# A two-helix minibinder on a DPH4 homolog: lab notes

## How the starting design sits

The target is a DPH4 homolog from Psyllidae, the jumping plant lice. Its His30-Pro31-Asp32 loop is the signature motif of J-domains, which use it to stimulate Hsp70 chaperones.

Target sequence: MNHFEILNCNVNSTLEEIKENYKSLILKYHPDKNSEHQEMFLKINEAWNILKDEKERKLYESQLLSQQQTHMNIYKSVSLSDMEHKGESQMFTYPCRCGAEFCIEEQDTEGDSSDDNILIACDTCSLLLEITAR

The binder is a 69-residue minibinder, and this is the first template.

Starting design: SNHNTKGLPAAEVMRIINDLFDEMEVEADKVYAKIKAASSGKLRMALTMEYMRVPARYLNDILEIMAQN

The predicted pose of the binder on its target:
Amino acid sequence: MNHFEILNCNVNSTLEEIKENYKSLILKYHPDKNSEHQEMFLKINEAWNILKDEKERKLYESQLLSQQQTHMNIYKSVSLSDMEHKGESQMFTYPCRCGAEFCIEEQDTEGDSSDDNILIACDTCSLLLEITAR
Amino acid sequence: SNHNTKGLPAAEVMRIINDLFDEMEVEADKVYAKIKAASSGKLRMALTMEYMRVPARYLNDILEIMAQN
Repeated sequence: MNHFEILNCNVNSTLEEIKENYKSLILKYHPDKNSEHQEMFLKINEAWNILKDEKERKLYESQLLSQQQTHMNIYKSVSLSDMEHKGESQMFTYPCRCGAEFCIEEQDTEGDSSDDNILIACDTCSLLLEITAR
Repeated sequence: SNHNTKGLPAAEVMRIINDLFDEMEVEADKVYAKIKAASSGKLRMALTMEYMRVPARYLNDILEIMAQN
């Protein structure tokens, strides 16, 4: 859970709204009330410490946005050798959980000049396959 | 506790509660700074326990005031 979710709020919440939620939650998860609440008490305070400071909040929002833009529904990470080579069609395939196949053309696996992994999407569902160089 | 609030106007009771939250935050921040500076796990653990105990006193006072009103 991200810091906004911990405080029952979102990136559009005002400081006043976040502070009121913090106060309510800290009374509920008061460490003297229940020792099992101590972990949540610490998470609530960590979230408040970041979100109460405008500079730290904006930095956190930037980090969260970057994570969301790179958050991908990756099914599995495999090497090219784990995939089935279908030389007649010049393709590599790998079975998807949904019953279809991930497919990549041989030419798209060649000439890669970077260490970056290749991501391909299943045509039938939203899952991604990560293909590692090694 | 040191807080008898029966019979006070609602606005005064809320001011007292909010002042306690503000005091709690100031005192907790002092301990949090010590945690961030701690060089050993034993010291950090002891400070984390203090970090939970400091707010607990303030929260207990706040809950008592709420029960009075």

Structures and binding outcomes alike are computed here, not measured.

In the modelled pose, two binder helices lie against the target. Helix 1 carries much of the charge: Asp22 pairs with the target's Lys19, while Glu25 and Asp29 pair with its Lys52. Asn18 hydrogen-bonds to Lys23, Phe21 covers Lys23 and Leu27, and Tyr32 rests on Asn49. Helix 2 is greasier. Leu59, Ile62, Leu63 and Met66 gather around the target's Leu27, while Thr48, Tyr51, Met52 and Pro55 cover the stretch from Gln38 to Asn45. Between these groups, Ala56 and Asn60 face the His30 loop.

## The patch around Leu27

The opening mutant carries Met66→Leu, near the end of helix 2. Met66 lies against the target's Leu27, and the edit swaps one greasy side chain for another. Against the template, Met66→Leu is predicted to leave an unchanged binder. Leu66 makes only slight contact with Leu27, so this spot probably asks little of its side chain. The template stays as it is.

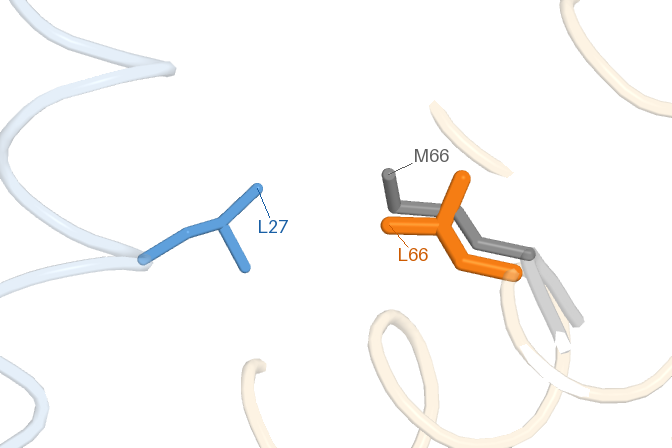
Met66→Leu in close-up, with the old side chain in gray, the new one in orange and the target's Leu27 in blue. In every panel, a dashed line is a polar contact in that particular model; the discussion ignores those that don't recur across predictions.

Next comes Phe21→Ala on helix 1. Phe21 spreads its ring over the target's Lys23 and Leu27; alanine keeps only a stub. The Phe21→Ala variant is a predicted drop: it binds the target far worse. The model no longer settles on a trustworthy pose, so new contacts can't be read. The likely reason is the lost aromatic surface. The template is kept.

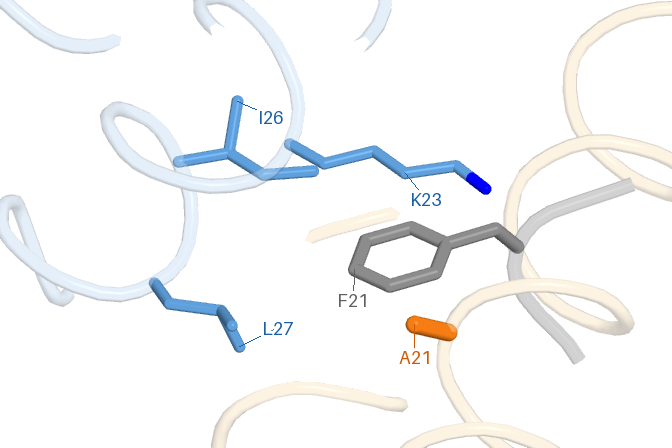
Phe21→Ala in close-up, with the target's Lys23, Ile26 and Leu27.

Back on helix 2, the next edit is Ile62→Glu. Ile62 sits against the target's Leu27, and the edit puts a negative charge there. The predicted binding call for Ile62→Glu is a large loss. Glu62 finds no lasting partner on the target, and neighboring Leu63 loses its own hold on Leu27, though Phe21 picks up Tyr22. A charge probably suits this greasy patch badly. The template is unchanged.

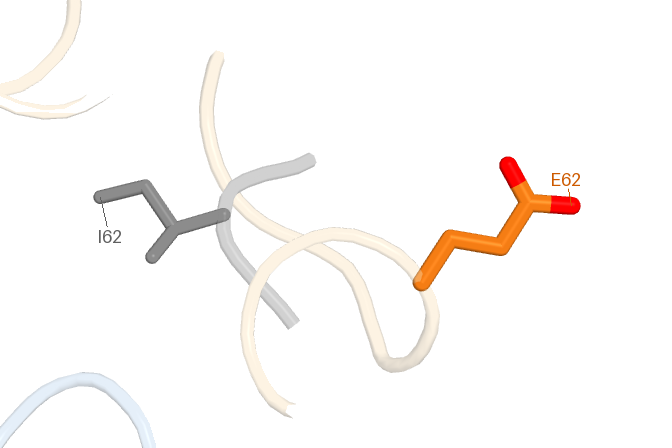
Ile62→Glu in close-up, with the old binder laid onto the new pose and no target residue close enough to be drawn.

## The His30 loop, Lys19 and Leu27

Asn60→Asp turns to the loop. Asn60 hydrogen-bonds to both His30 and Asp32 of the target, and the edit adds a negative charge beside one that is already there. When Asn60→Asp is introduced into the template, predicted binding improves. Asp60 keeps the hydrogen bond to His30 but gives up the one to Asp32, and now sits near that like charge. An acid may suit His30 well enough to outweigh the crowding. This mutant becomes the template.

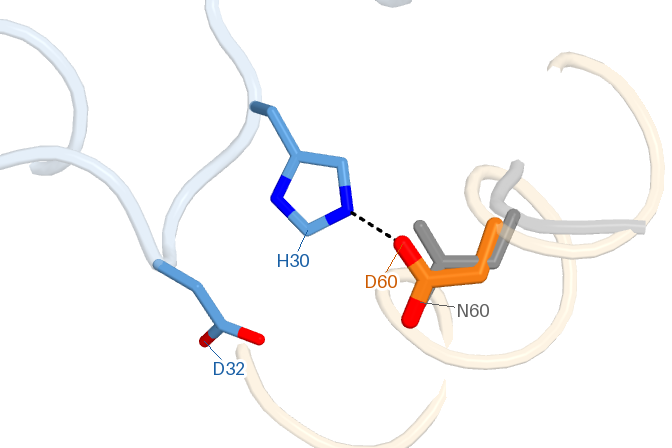
Asn60→Asp in close-up, with the target's His30 and Asp32.

On the new template, Asp22→Met replaces an acid that forms a salt bridge with the target's Lys19. In the event of Asp22→Met, modelled affinity for the target will probably decrease. Met22 holds nothing steadily, and a new hydrogen bond from the backbone of Ala56 to His30 doesn't make up for it. The likely cost is the lost charge pairing, which methionine cannot replace. The template with Asp22 stays.

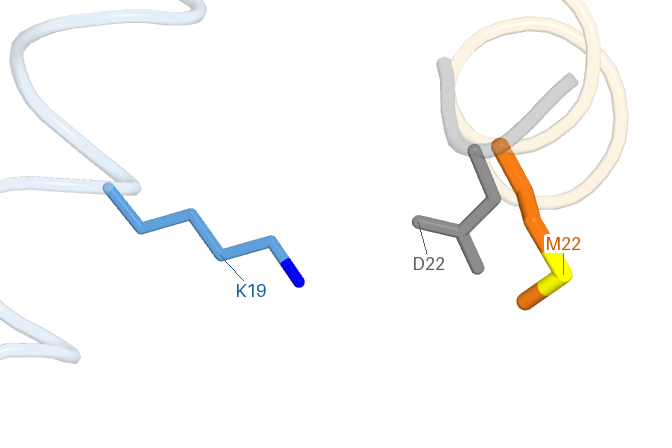
Asp22→Met in close-up, with the target's Lys19.

Asp60→Ser revisits the loop. Asp60 bonds to His30 while sitting near Asp32, and serine removes the charge but stays polar. Against the template, Asp60→Ser is predicted to leave a poorer binder. Yet Ser60 hydrogen-bonds to His30 through both its side chain and its backbone. Hydrogen bonding alone therefore doesn't explain the ranking; the acid's charge probably matters too. Asp60 is retained.

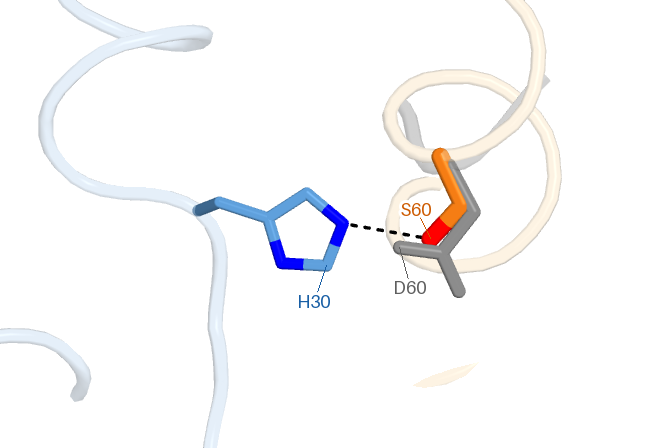
Asp60→Ser in close-up, with the target's His30.

Met66→His tests the end of helix 2 again, where Met66 covers the target's Leu27. This time the replacement is polar and aromatic. The Met66→His variant is predicted to bring no gain and no loss. His66 only grazes Leu27, while the backbone of Ala56 gains a hydrogen bond to His30. Like leucine before it, histidine suggests a forgiving position. The template does not change.

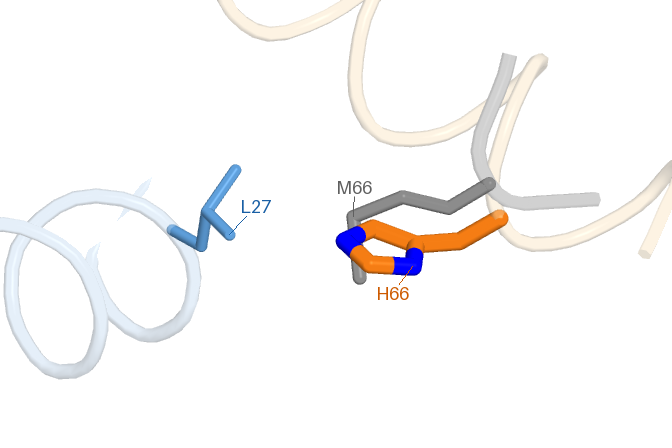
Met66→His in close-up, with the target's Leu27.

Ala56→Gly trims helix 2 where it faces the loop. Ala56 makes only light contact with the target's His30, Pro31 and Asp32, and the edit removes a single methyl group. The predicted binding call for Ala56→Gly is a large loss. Gly56 still brushes His30, but changes appear further off: Glu25 loses its hydrogen bond to Trp48 and gains a salt bridge with Lys19, while Thr48 and Tyr51 both leave Leu42. Glycine is known to loosen helices, which may be why so small an edit reaches so far. The template keeps Ala56.

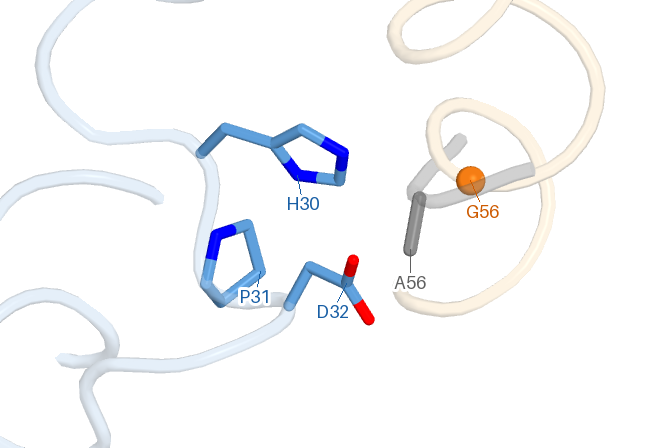
Ala56→Gly in close-up, with the target's His30, Pro31 and Asp32.

## Along helix 1, and His30 again

Tyr32→Glu lies toward the far end of helix 1. Tyr32 rests its ring on the target's Asn49, and the edit trades that ring for a charged chain. When Tyr32→Glu is introduced into the template, predicted binding declines sharply. No reliable pose emerges, so Glu32's surroundings remain unknown. Loss of the broad aromatic face is the simplest explanation. The template stands.

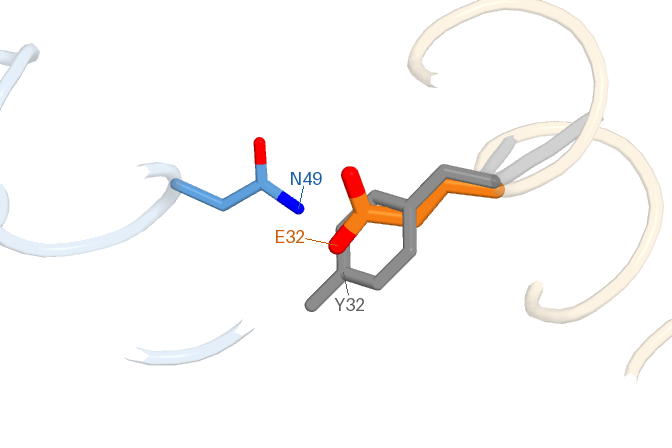
Tyr32→Glu in close-up, with the variant laid onto the earlier design's pose and the target's Asn49 shown.

Asp60→His puts a histidine opposite the target's own His30, in place of the acid that bonds to it. In the event of Asp60→His, modelled affinity for the target will probably decrease, and by a wide margin. His60 makes no lasting contact, so the bond to His30 is gone. As with serine, the acid's negative charge is missing, and here the hydrogen bond goes with it. Asp60 remains in the template.

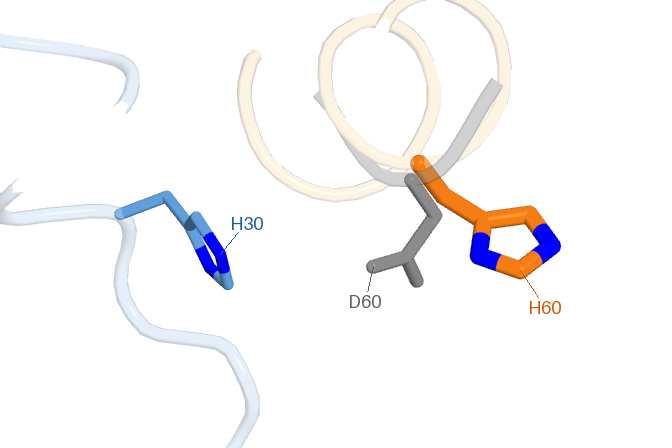
Asp60→His in close-up, with the target's His30.

Glu25→Pro changes a busy residue in the middle of helix 1. Glu25 hydrogen-bonds to the target's Trp48, lies against it, and forms a salt bridge with Lys52. Against the template, Glu25→Pro is predicted to leave a much poorer binder. The pose can't be trusted. Proline removes the charge and also tends to break helices, so this edit can't tell the two costs apart. The template is kept.

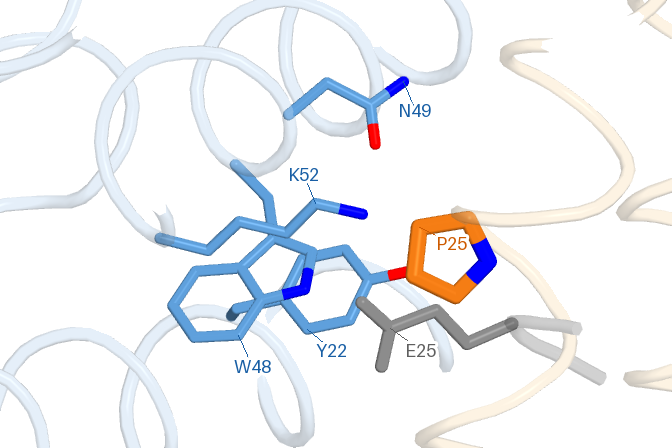
Glu25→Pro in close-up, with the target's Tyr22, Trp48, Asn49 and Lys52.

Met24→Ser is next door. Met24 touches the target's Tyr22 and Ile26 only lightly, and serine is smaller and more polar. The Met24→Ser variant is a predicted drop: it binds the target far worse. Again the model gives no dependable pose. Lost greasy surface may contribute, but such slight contacts don't explain a fall this large. The template is unaltered.

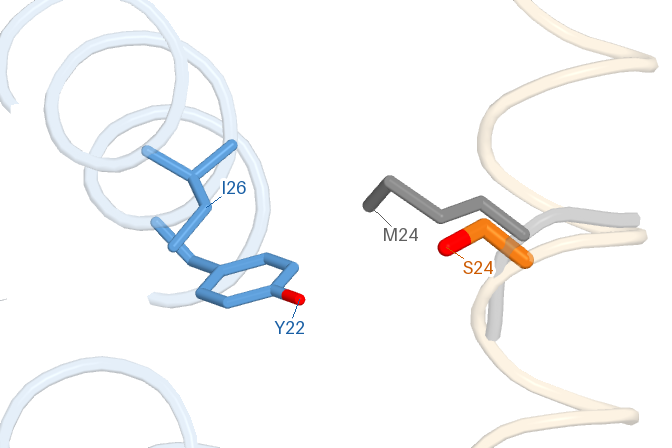
Met24→Ser in close-up, with the target's Tyr22 and Ile26.

## Leu27, Lys19 and the Phe41 side

Ile62→Glu returns, now in a template with Asp60. Ile62 still covers the target's Leu27. The predicted binding call for Ile62→Glu is once more a large loss. Glu62 has no steady partner and Leu63 again leaves Leu27, even though Met24 gains Tyr22 and Tyr51 hydrogen-bonds to the backbone of Asn45. The same mismatch between charge and greasy surface fits both backgrounds. Ile62 stays in the template.

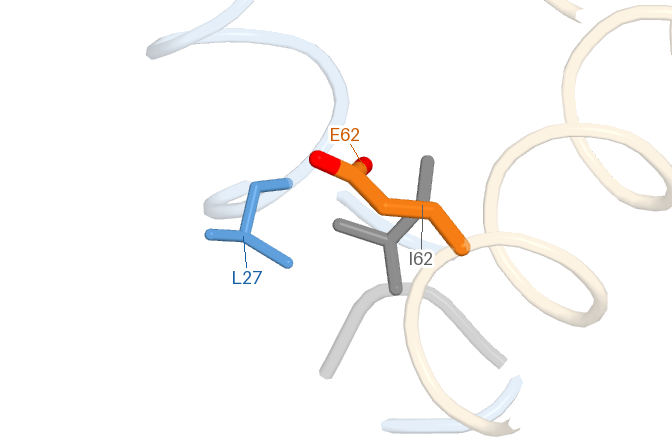
Ile62→Glu in close-up, on the template with Asp60, with the target's Leu27.

Asp22→Phe brings a large aromatic ring to the place where Asp22 pairs with the target's Lys19. When Asp22→Phe is introduced into the template, predicted binding declines steeply. Phe22 settles against nothing on the target. Methionine also loses the salt bridge here, so the missing negative charge is the likely common cause. The template retains Asp22.

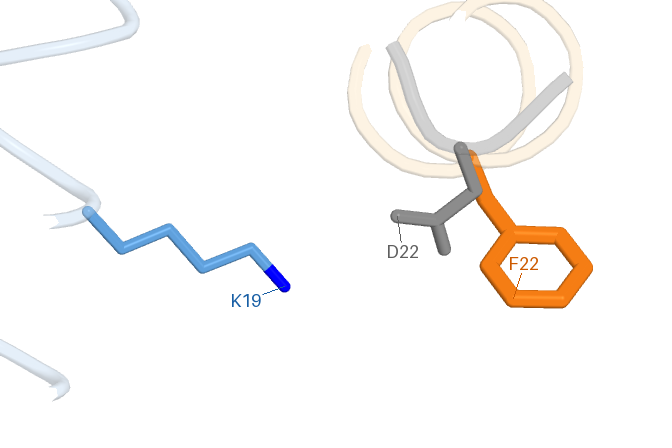
Asp22→Phe in close-up, with the target's Lys19.

Met52→Ala cuts back a long side chain on helix 2. Met52 reaches the target's Pro31, Gln38, Phe41 and Leu42. In the event of Met52→Ala, modelled affinity for the target will probably decrease greatly. Ala52 only skims Phe41 and Leu42. Thr48 and Tyr51 also let go of Leu42, and Glu25 loses its bond to Trp48, while Leu63 gains contact with His30. Alanine is probably too short to fill the space. The template holds.

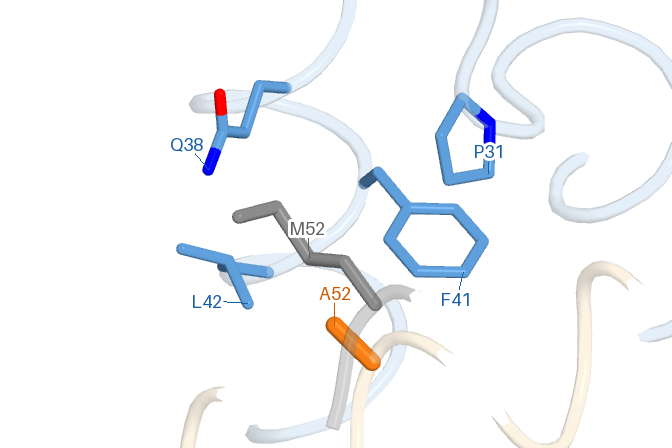
Met52→Ala in close-up, with the target's Pro31, Gln38, Phe41 and Leu42.

Pro55→His is one turn further along helix 2. Pro55 lies against the target's Phe41, and the edit offers a ring that can also hydrogen-bond. Against the template, Pro55→His is predicted to leave a better binder. His55 keeps Phe41 and adds a hydrogen bond to Asn45. Tyr51 shifts from Leu42 to Phe41 and bonds to Asn45 as well, and Asp60 no longer crowds Asp32. An aromatic, polar side chain plausibly serves both neighbors at once. This mutant becomes the template.

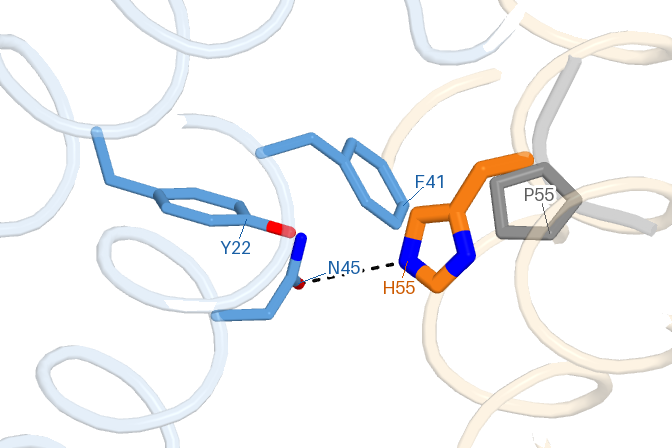
Pro55→His in close-up, with the target's Tyr22, Phe41 and Asn45.

## The final design

The overall best is this last template, which carries Asn60→Asp and Pro55→His. It is predicted to bind far better than the starting design, in a confident modelled pose; whether it binds in reality is unknown.

Final design: SNHNTKGLPAAEVMRIINDLFDEMEVEADKVYAKIKAASSGKLRMALTMEYMRVHARYLDDILEIMAQN

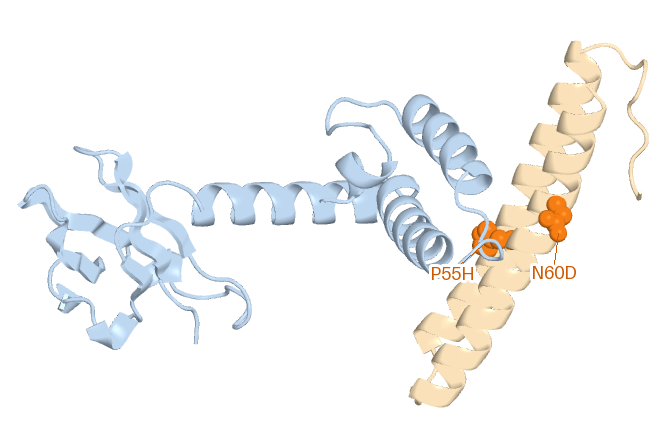
The whole final complex, with the target in pale blue, the binder in pale orange and the side chains that differ from the start as orange spheres.

## What this target wants from a binder

The predictions favor a greasy center with charges placed around it. Near the target's Leu27, position 21 wants a large aromatic and position 62 a greasy side chain; glutamate at 62 fails in both backgrounds. Position 66 is tolerant, since methionine, leucine and histidine rank alike.

Opposite Lys19, position 22 favors an acid, and neither methionine nor phenylalanine replaces it. Glu25 appears to serve Trp48 and Lys52, though the proline edit confuses lost charge with a disturbed helix. Opposite His30, aspartate at 60 ranks above asparagine, serine and histidine, so a hydrogen bond helps but doesn't seem sufficient.

Along Phe41, Leu42 and Asn45, position 52 wants a long greasy side chain, and position 55 gains from a ring that can also hydrogen-bond. Tyr32 is best left aromatic over Asn49, at least rather than made acidic. Ala56 and Met24 touch little yet tolerate their tested edits poorly, for reasons the contacts only partly show. The predictions advise against charge beside Leu27, shortened side chains at 21 and 52, and glycine or proline at the helix positions where they were tried.